Scientist: The target is the thiosulfate sulfurtransferase GlpE from Gammaproteobacteria: MSNWTHITADELLPNITEWNIVDIRDGNAFSQGHIPGAFHLTNDNVYDYIHKHDFTTPLVVVCYVGNSSRGAAEVLSNSGFENVYSLDGGMSFWRSAHPNIIEFQDD

The starting design is an 87-residue minibinder: DEEEEEEEIEELFEEFIEENREEIEEFAEEYGVDYEEFEKMIRRAFETYLRSPEVRGLPLRERVEKFRKNFGSILEAFRRFFKALQQ

Here is the predicted structure of the unmutated complex.
Amino acid sequence: MSNWTHITADELLPNITEWNIVDIRDGNAFSQGHIPGAFHLTNDNVYDYIHKHDFTTPLVVVCYVGNSSRGAAEVLSNSGFENVYSLDGGMSFWRSAHPNIIEFQDD
Amino acid sequence: DEEEEEEEIEELFEEFIEENREEIEEFAEEYGVDYEEFEKMIRRAFETYLRSPEVRGLPLRERVEKFRKNFGSILEAFRRFFKALQQ
């Protein structure tokens, strides 16, 4: 049914400038640290994102701990995105694995 | 064939929507999502499913029947998605 897969923080790291990353956490969590270049996917922009985005570029979905991103990855895969990943451990594990590779809104 | 396959897909989609309208409307109201935009998302899922390896070897109406049987799972995925966005 779904054709999304899991990806680890170490597997994602070399691709963060070339792949699309969406972060589905709330605005405070996003502002307090997100993967560099991540797009904050919200109720206000999700329909435009799905309708206008390049579905051939790999897309990684990031949530808090890796659970909610699986459901989002399934919806995005069902919407025609060809290579969708869910980040294992979410932002929680990313902070642990790559604490120096985090973007903040107030810089 | 003189009939366009795209027209048949559109007719089958409209039939699907009509059959499930109340459920789709209730879902949209429950999660505060715009009905027209949600219907577009359902259309993308419908069209993507029809092209999937699981069904693309089947006659079109059989593909749609399998989508119909799978729609409960698709709605559950939408439910989890919109719940995550509402945090």
């Amino acid at each position: 049914m779904s054709n999304w897969t899991h990806i680890t923080a170490d597997e994602l790291l070399p691709n963060i400038t070339e792949w699309n990353i969406v972060d589905i956490r709330d605005g405070n969590a996003f502002s307090q640290g997100h993967i560099p270049g991540a797009f904050h996917l919200t109720n206000d922009n999700v329909y435009d994102y799905i309708h206008k985005h390049d579905f051939t570029t790999p897309l990684v979905v990031v949530c808090y701990v890796g659970n909610s991103s699986r459901g989002a990855a399934e919806v995005l895969s069902n919407s025609g995105f060809e290579n969708v990943y869910s980040l294992d451990g979410g932002m929680s594990f990313w902070r642990s694995a790559h604490p120096n590779i985090i973007e903040f809104q107030d810089d | 064939d003189e009939e366009e396959e795209e027209e048949e897909i559109e007719e089958l989609f409209e039939e699907f929507i009509e059959e499930n309208r109340e459920e789709i409307e209730e879902f949209a109201e429950e999660y505060g999502v715009d009905y027209e935009e949600f219907e577009k998302m359902i259309r993308r899922a419908f069209e993507t499913y029809l092209r999937s390896p699981e069904v693309r070897g089947l006659p079109l109406r059989e593909r749609v029947e399998k989508f119909r049987k799978n729609f409960g799972s698709i709605l559950e995925a939408f439910r989890r998605f919109f719940k995550a966005l509402q945090q």

Where do they meet?

Colleague: Mainly on the target's helices. Binder helix 2 lies against target Tyr47, Ile50, His51, Asn78 and Ser79. From helix 3, binder Phe78, Phe81 and Leu85 cover a largely nonpolar patch that includes target Ile24, Leu41, Val46, Ala72 and Val75. All structures and binding changes here are computed predictions, not observations. Each mutant is compared with the incumbent, the best design so far.

Scientist: How would you describe the impact of binder Ala77 to Gln on binding?

Colleague: Positive, the prediction says. In helix 3, alanine only rests against target Glu74. Glutamine keeps that contact and hydrogen-bonds to target Glu74 and Asn78, so its longer reach and amide group probably suit this polar spot. This mutant becomes the incumbent.

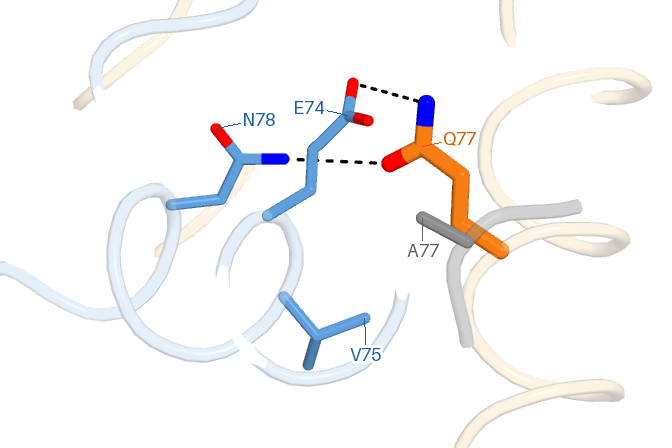
Ala77 to Gln near target Glu74, Val75 and Asn78, with the old side chain gray, the new one orange and target residues blue. Dashes in these pictures mark polar contacts in a single prediction; the text goes by what most predictions agree on, which may be fewer bonds.

Scientist: What happens to affinity when Phe82 to Leu is introduced into the binder?

Colleague: Predicted affinity falls sharply. The phenylalanine, in helix 3, lies against target Tyr47, whereas the leucine mutant has no reliable bound arrangement. Leucine is also hydrophobic, so the ring's size or flat shape may be what matters.

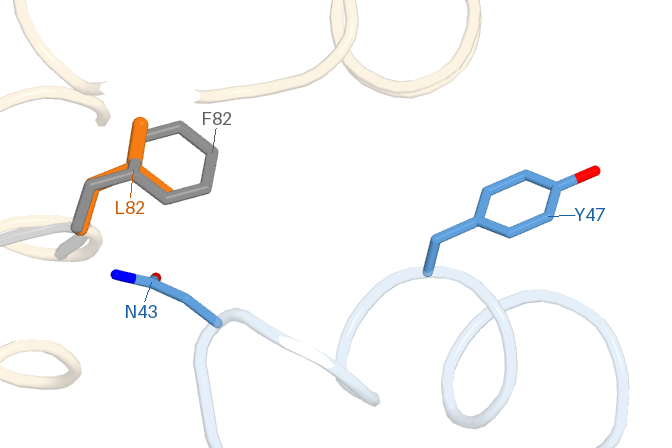
Phe82 to Leu beside target Asn43 and Tyr47.

Scientist: If the Ala45 to Val mutant were made, would it lose grip on the target?

Colleague: No, its expected grip stays about the same. Alanine in helix 2 grazes target Asn78, and the bulkier valine settles against it. But binder Arg44 loses target Ser79 and binder Phe81 loses target Leu76, perhaps offsetting the gain. The incumbent stands.

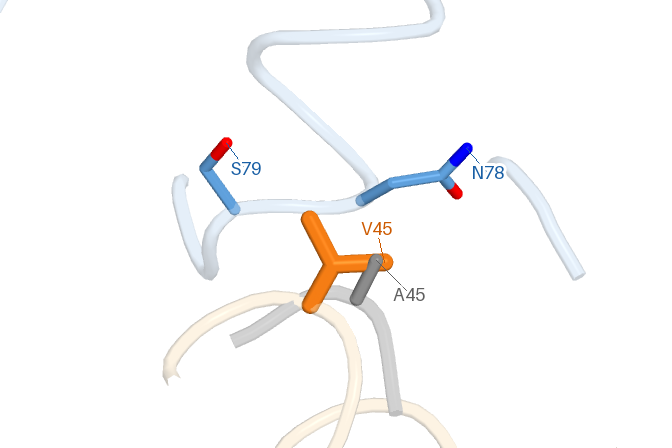
Ala45 to Val near target Asn78 and Ser79.

Scientist: Does Glu37 to His compromise binding relative to the incumbent?

Colleague: Yes, it is predicted to. Both side chains reach from helix 2 to target Tyr47. Binder Lys40 gains contact with that tyrosine and binder Phe82 with target Asn43, while binder Met41 loses the tyrosine. This reshuffling doesn't clearly explain the setback.

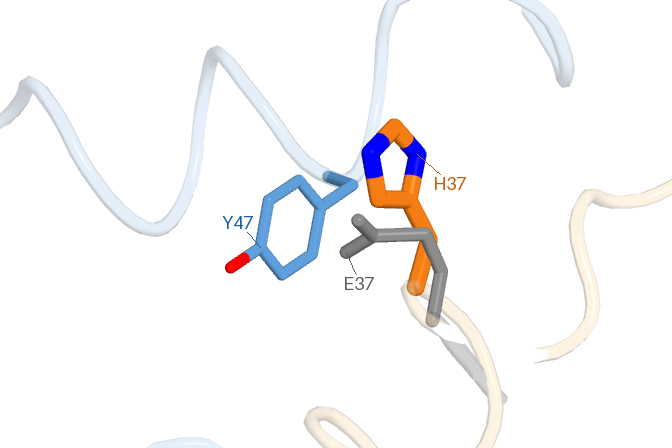
Glu37 to His beside target Tyr47.

Scientist: True or false: with Ala84 to Gly, the binder no longer binds as well as the incumbent.

Colleague: True, modelled binding is much weaker. Alanine only brushes target Ile24 and Ser68, and glycine still brushes Ile24. So small a change in contact hardly accounts for it. Glycine's flexibility may unsettle the end of helix 3, which carries binder Phe81 and Leu85.

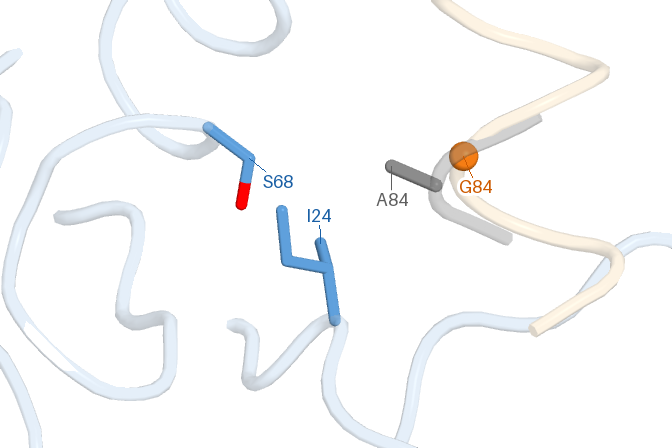
Ala84 to Gly near target Ile24 and Ser68.

Scientist: What is the impact of Glu37 to His together with Phe82 to Leu?

Colleague: Strongly negative, by the prediction. Both original residues contact target Tyr47, and the double mutant cannot be placed on the target with confidence. That resembles the result for Leu82 alone, and His37 offers no rescue.

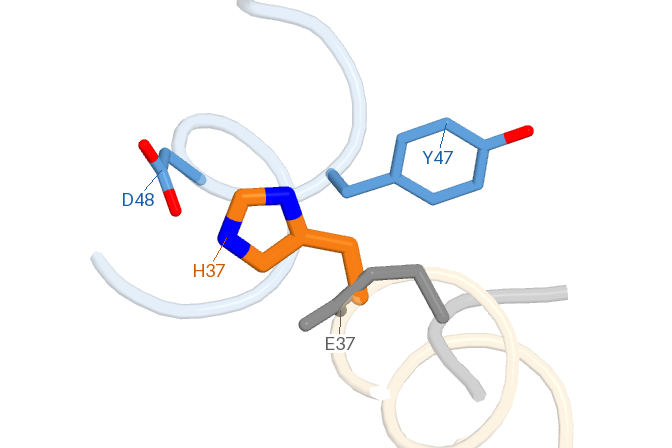
Glu37 to His, from the double mutant, near target Tyr47 and Asp48.

Scientist: What happens to affinity with Lys66 to Leu?

Colleague: Computed affinity holds roughly steady. Neither side chain has lasting contact with the target from this part of helix 3. Elsewhere, binder Ala45 gains a backbone hydrogen bond with target Asn78, while binder Gln77 loses its bond to target Glu74. The substitution is not kept.

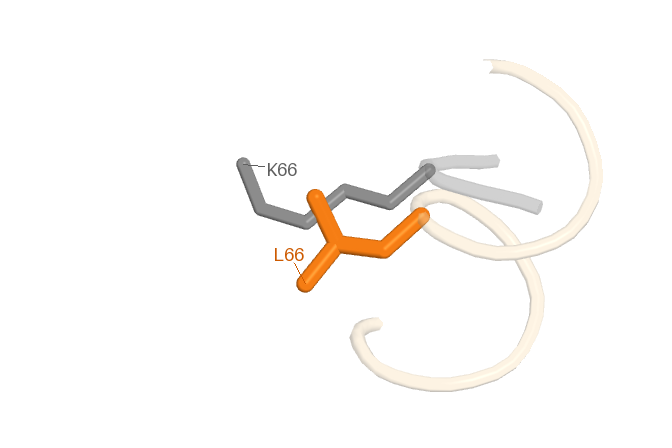
Lys66 to Leu, with no target residue near enough to draw.

Scientist: Would combining Glu37 to His with Ala45 to Val loosen the grip?

Colleague: No, the predicted grip tightens. His37 stays on target Tyr47, and Val45 makes fuller contact with target Asn78. Binder Lys40 reaches Tyr47, binder Met41 meets target Val46, and the backbone of binder Phe82 hydrogen-bonds to target Asn43, though binder Phe81 loses target Leu76. Neither substitution helped alone, so the credit goes to the pair, which may seat the helices a little differently. Both join Gln77 in the new incumbent.

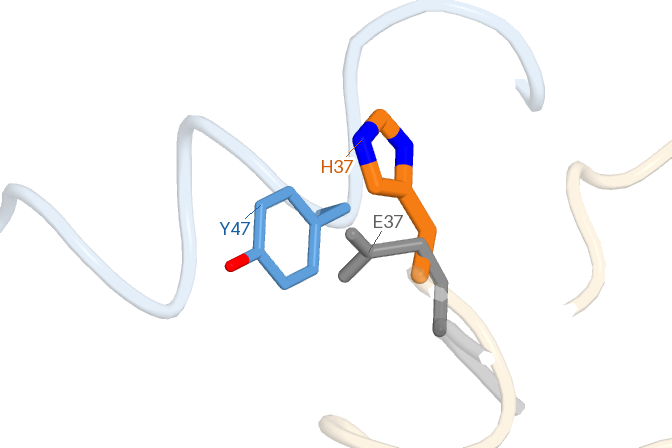
Glu37 to His, from the mutant also carrying Val45, beside target Tyr47.

Scientist: In this new background, does Phe82 to Leu compromise binding?

Colleague: Yes, severely, in the model. Phenylalanine now lies against target Asn43 as well as bonding to it through the backbone. Leucine loses that bond and scarcely reaches the asparagine. Binder Met41 also loses target Val46, and binder Arg44 its hydrogen bond to target His51, suggesting that the ring helps position both helices.

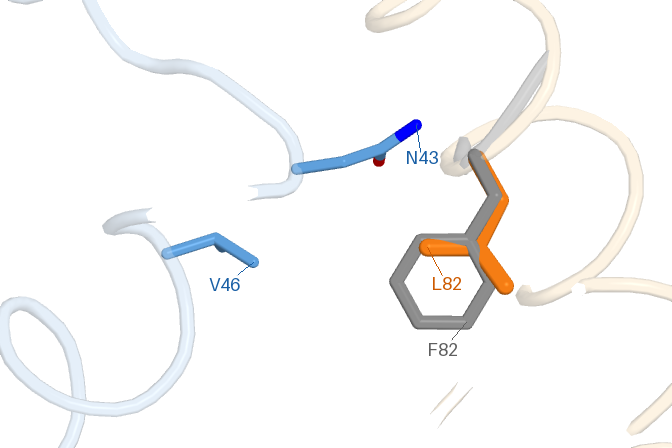
Phe82 to Leu near target Asn43 and Val46.

Scientist: True or false: with Phe82 to Thr, the binder falls short of the incumbent.

Colleague: True, it is expected to bind far less well. The contacts with target Asn43 give way to no dependable complex. Threonine is small, polar and less comfortable in a helix, and like leucine it presumably cannot fill the ring's space.

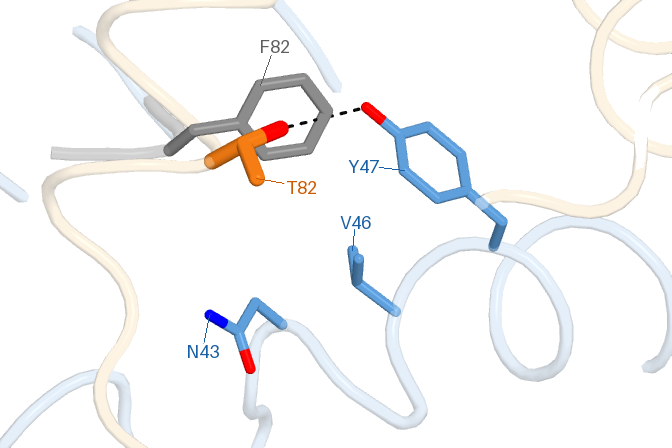
Phe82 to Thr near target Asn43, Val46 and Tyr47.

Scientist: How would you describe the impact of Phe81 to Tyr?

Colleague: Very negative, as computed. This helix 3 phenylalanine nestles among target Leu41, Val46, Ala72 and Val75, and with tyrosine the binding arrangement becomes uncertain. The added hydroxyl needs room and a hydrogen-bond partner, and this nonpolar pocket probably offers neither.

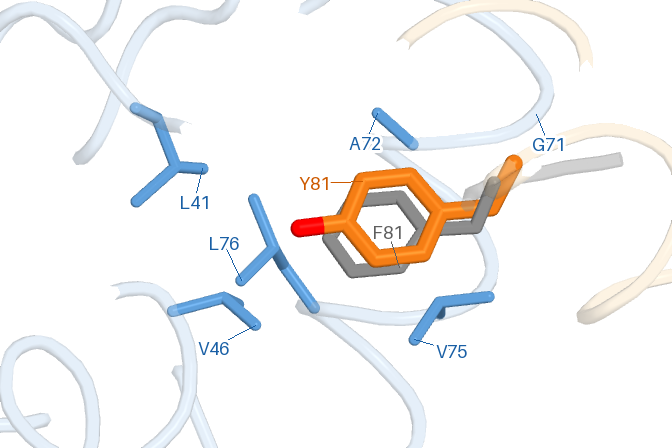
Phe81 to Tyr among target Leu41, Val46, Ala72, Val75 and Leu76.

Scientist: What happens to affinity when Leu85 to His is introduced?

Colleague: It is predicted to drop steeply. Near the end of helix 3, leucine fits against target Ile24, Leu41, Thr42, Asn43 and Val46. The histidine mutant yields no trustworthy placement. A rigid, polar ring is likely a poor match for a site lined largely with aliphatic side chains.

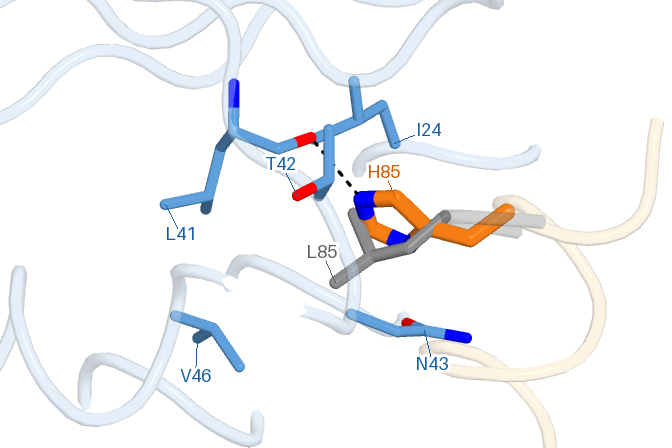
Leu85 to His among target Ile24, Leu41, Thr42, Asn43 and Val46.

Scientist: Would the Lys40 to Gly mutant lose grip?

Colleague: No, its modelled grip tightens. Lysine in helix 2 leans on target Tyr47, whereas glycine only skims Tyr47 and His51, and binder Arg44 loses its hydrogen bond to target His51. The contacts don't explain the gain. Removing a long, charged side chain might relieve crowding, but that is conjecture. Gly40 is carried into the incumbent.

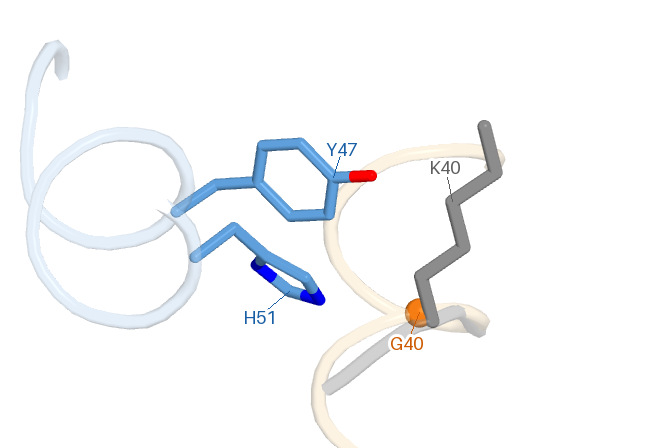
Lys40 to Gly near target Tyr47 and His51.

Scientist: Does Glu39 to Lys compromise binding?

Colleague: No, in the prediction it roughly matches the incumbent, which stays. Neither residue at this helix 2 position makes sustained contact with the target, which is probably why reversing the charge matters so little.

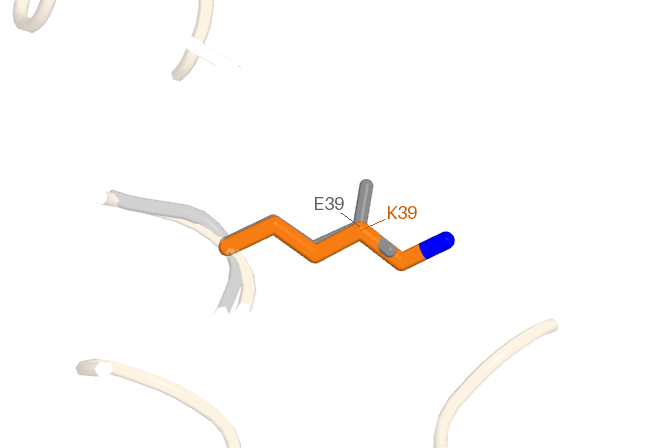
Glu39 to Lys, with no target residue within drawing range.

Scientist: True or false: with His37 to Met, the binder no longer binds as well.

Colleague: True, predicted binding is far weaker. Methionine still contacts target Tyr47, and binder Arg44 even regains its hydrogen bond to target His51, so the contacts leave this unexplained. Histidine's compact polar ring may suit this background better than a flexible nonpolar chain, though histidine alone was no improvement on glutamate.

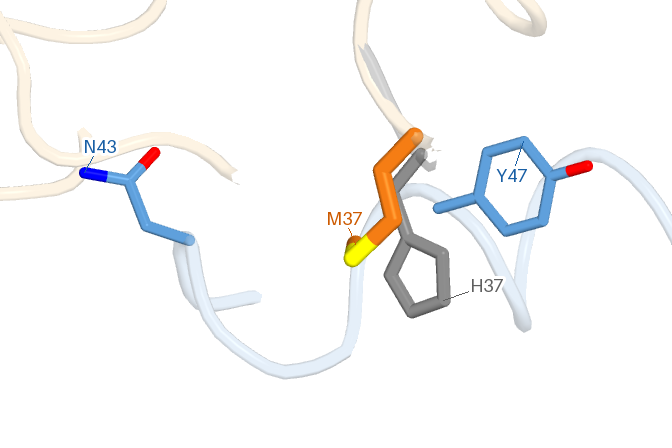
His37 to Met near target Asn43 and Tyr47.

Scientist: And the impact of His37 to Phe together with Phe82 to Leu?

Colleague: Strongly negative, the model says. Phe37 keeps target Tyr47 and adds Val46, and binder Phe81 picks up target Leu41. Leu82, however, loses the backbone bond to target Asn43 and most of its contact there. Given its earlier results, leucine is the likely cause, but Phe37 cannot be judged separately. Neither is kept.

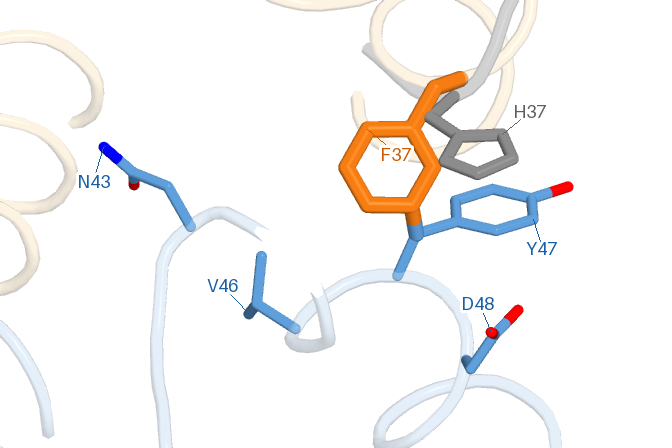
His37 to Phe, from the double mutant, near target Asn43, Val46, Tyr47 and Asp48.

Scientist: Which design is best overall?

Colleague: The one carrying Glu37 to His, Lys40 to Gly, Ala45 to Val and Ala77 to Gln. It is predicted to bind far better than the start, with a confidently modelled interface: DEEEEEEEIEELFEEFIEENREEIEEFAEEYGVDYEHFEGMIRRVFETYLRSPEVRGLPLRERVEKFRKNFGSILEQFRRFFKALQQ

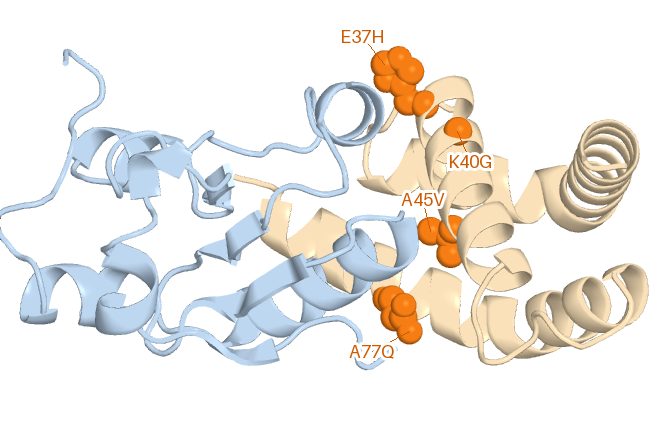
The final complex, with the target pale blue, the binder pale orange and side chains that differ from the start as orange spheres.

Scientist: So what does this target want from a binder?

Colleague: The predictions favor a closely fitted hydrophobic face on helix 3: Phe81 in the pocket around target Val46, Ala72 and Val75, Phe82 against target Asn43, and Leu85 by target Ile24 and Leu41. Beside these, they favor Gln77, whose amide reaches target Glu74 and Asn78.

On helix 2, they favor His37 at target Tyr47 paired with Val45 at target Asn78, and glycine over lysine at binder position 40. Binder Met41, Arg44, Thr48 and Phe78 also line the interface but were never varied, while substitutions at 39 and 66, away from the target, made little difference.

They argue against polar rings at binder positions 81 and 85, smaller side chains at 82, methionine at 37 and glycine at 84.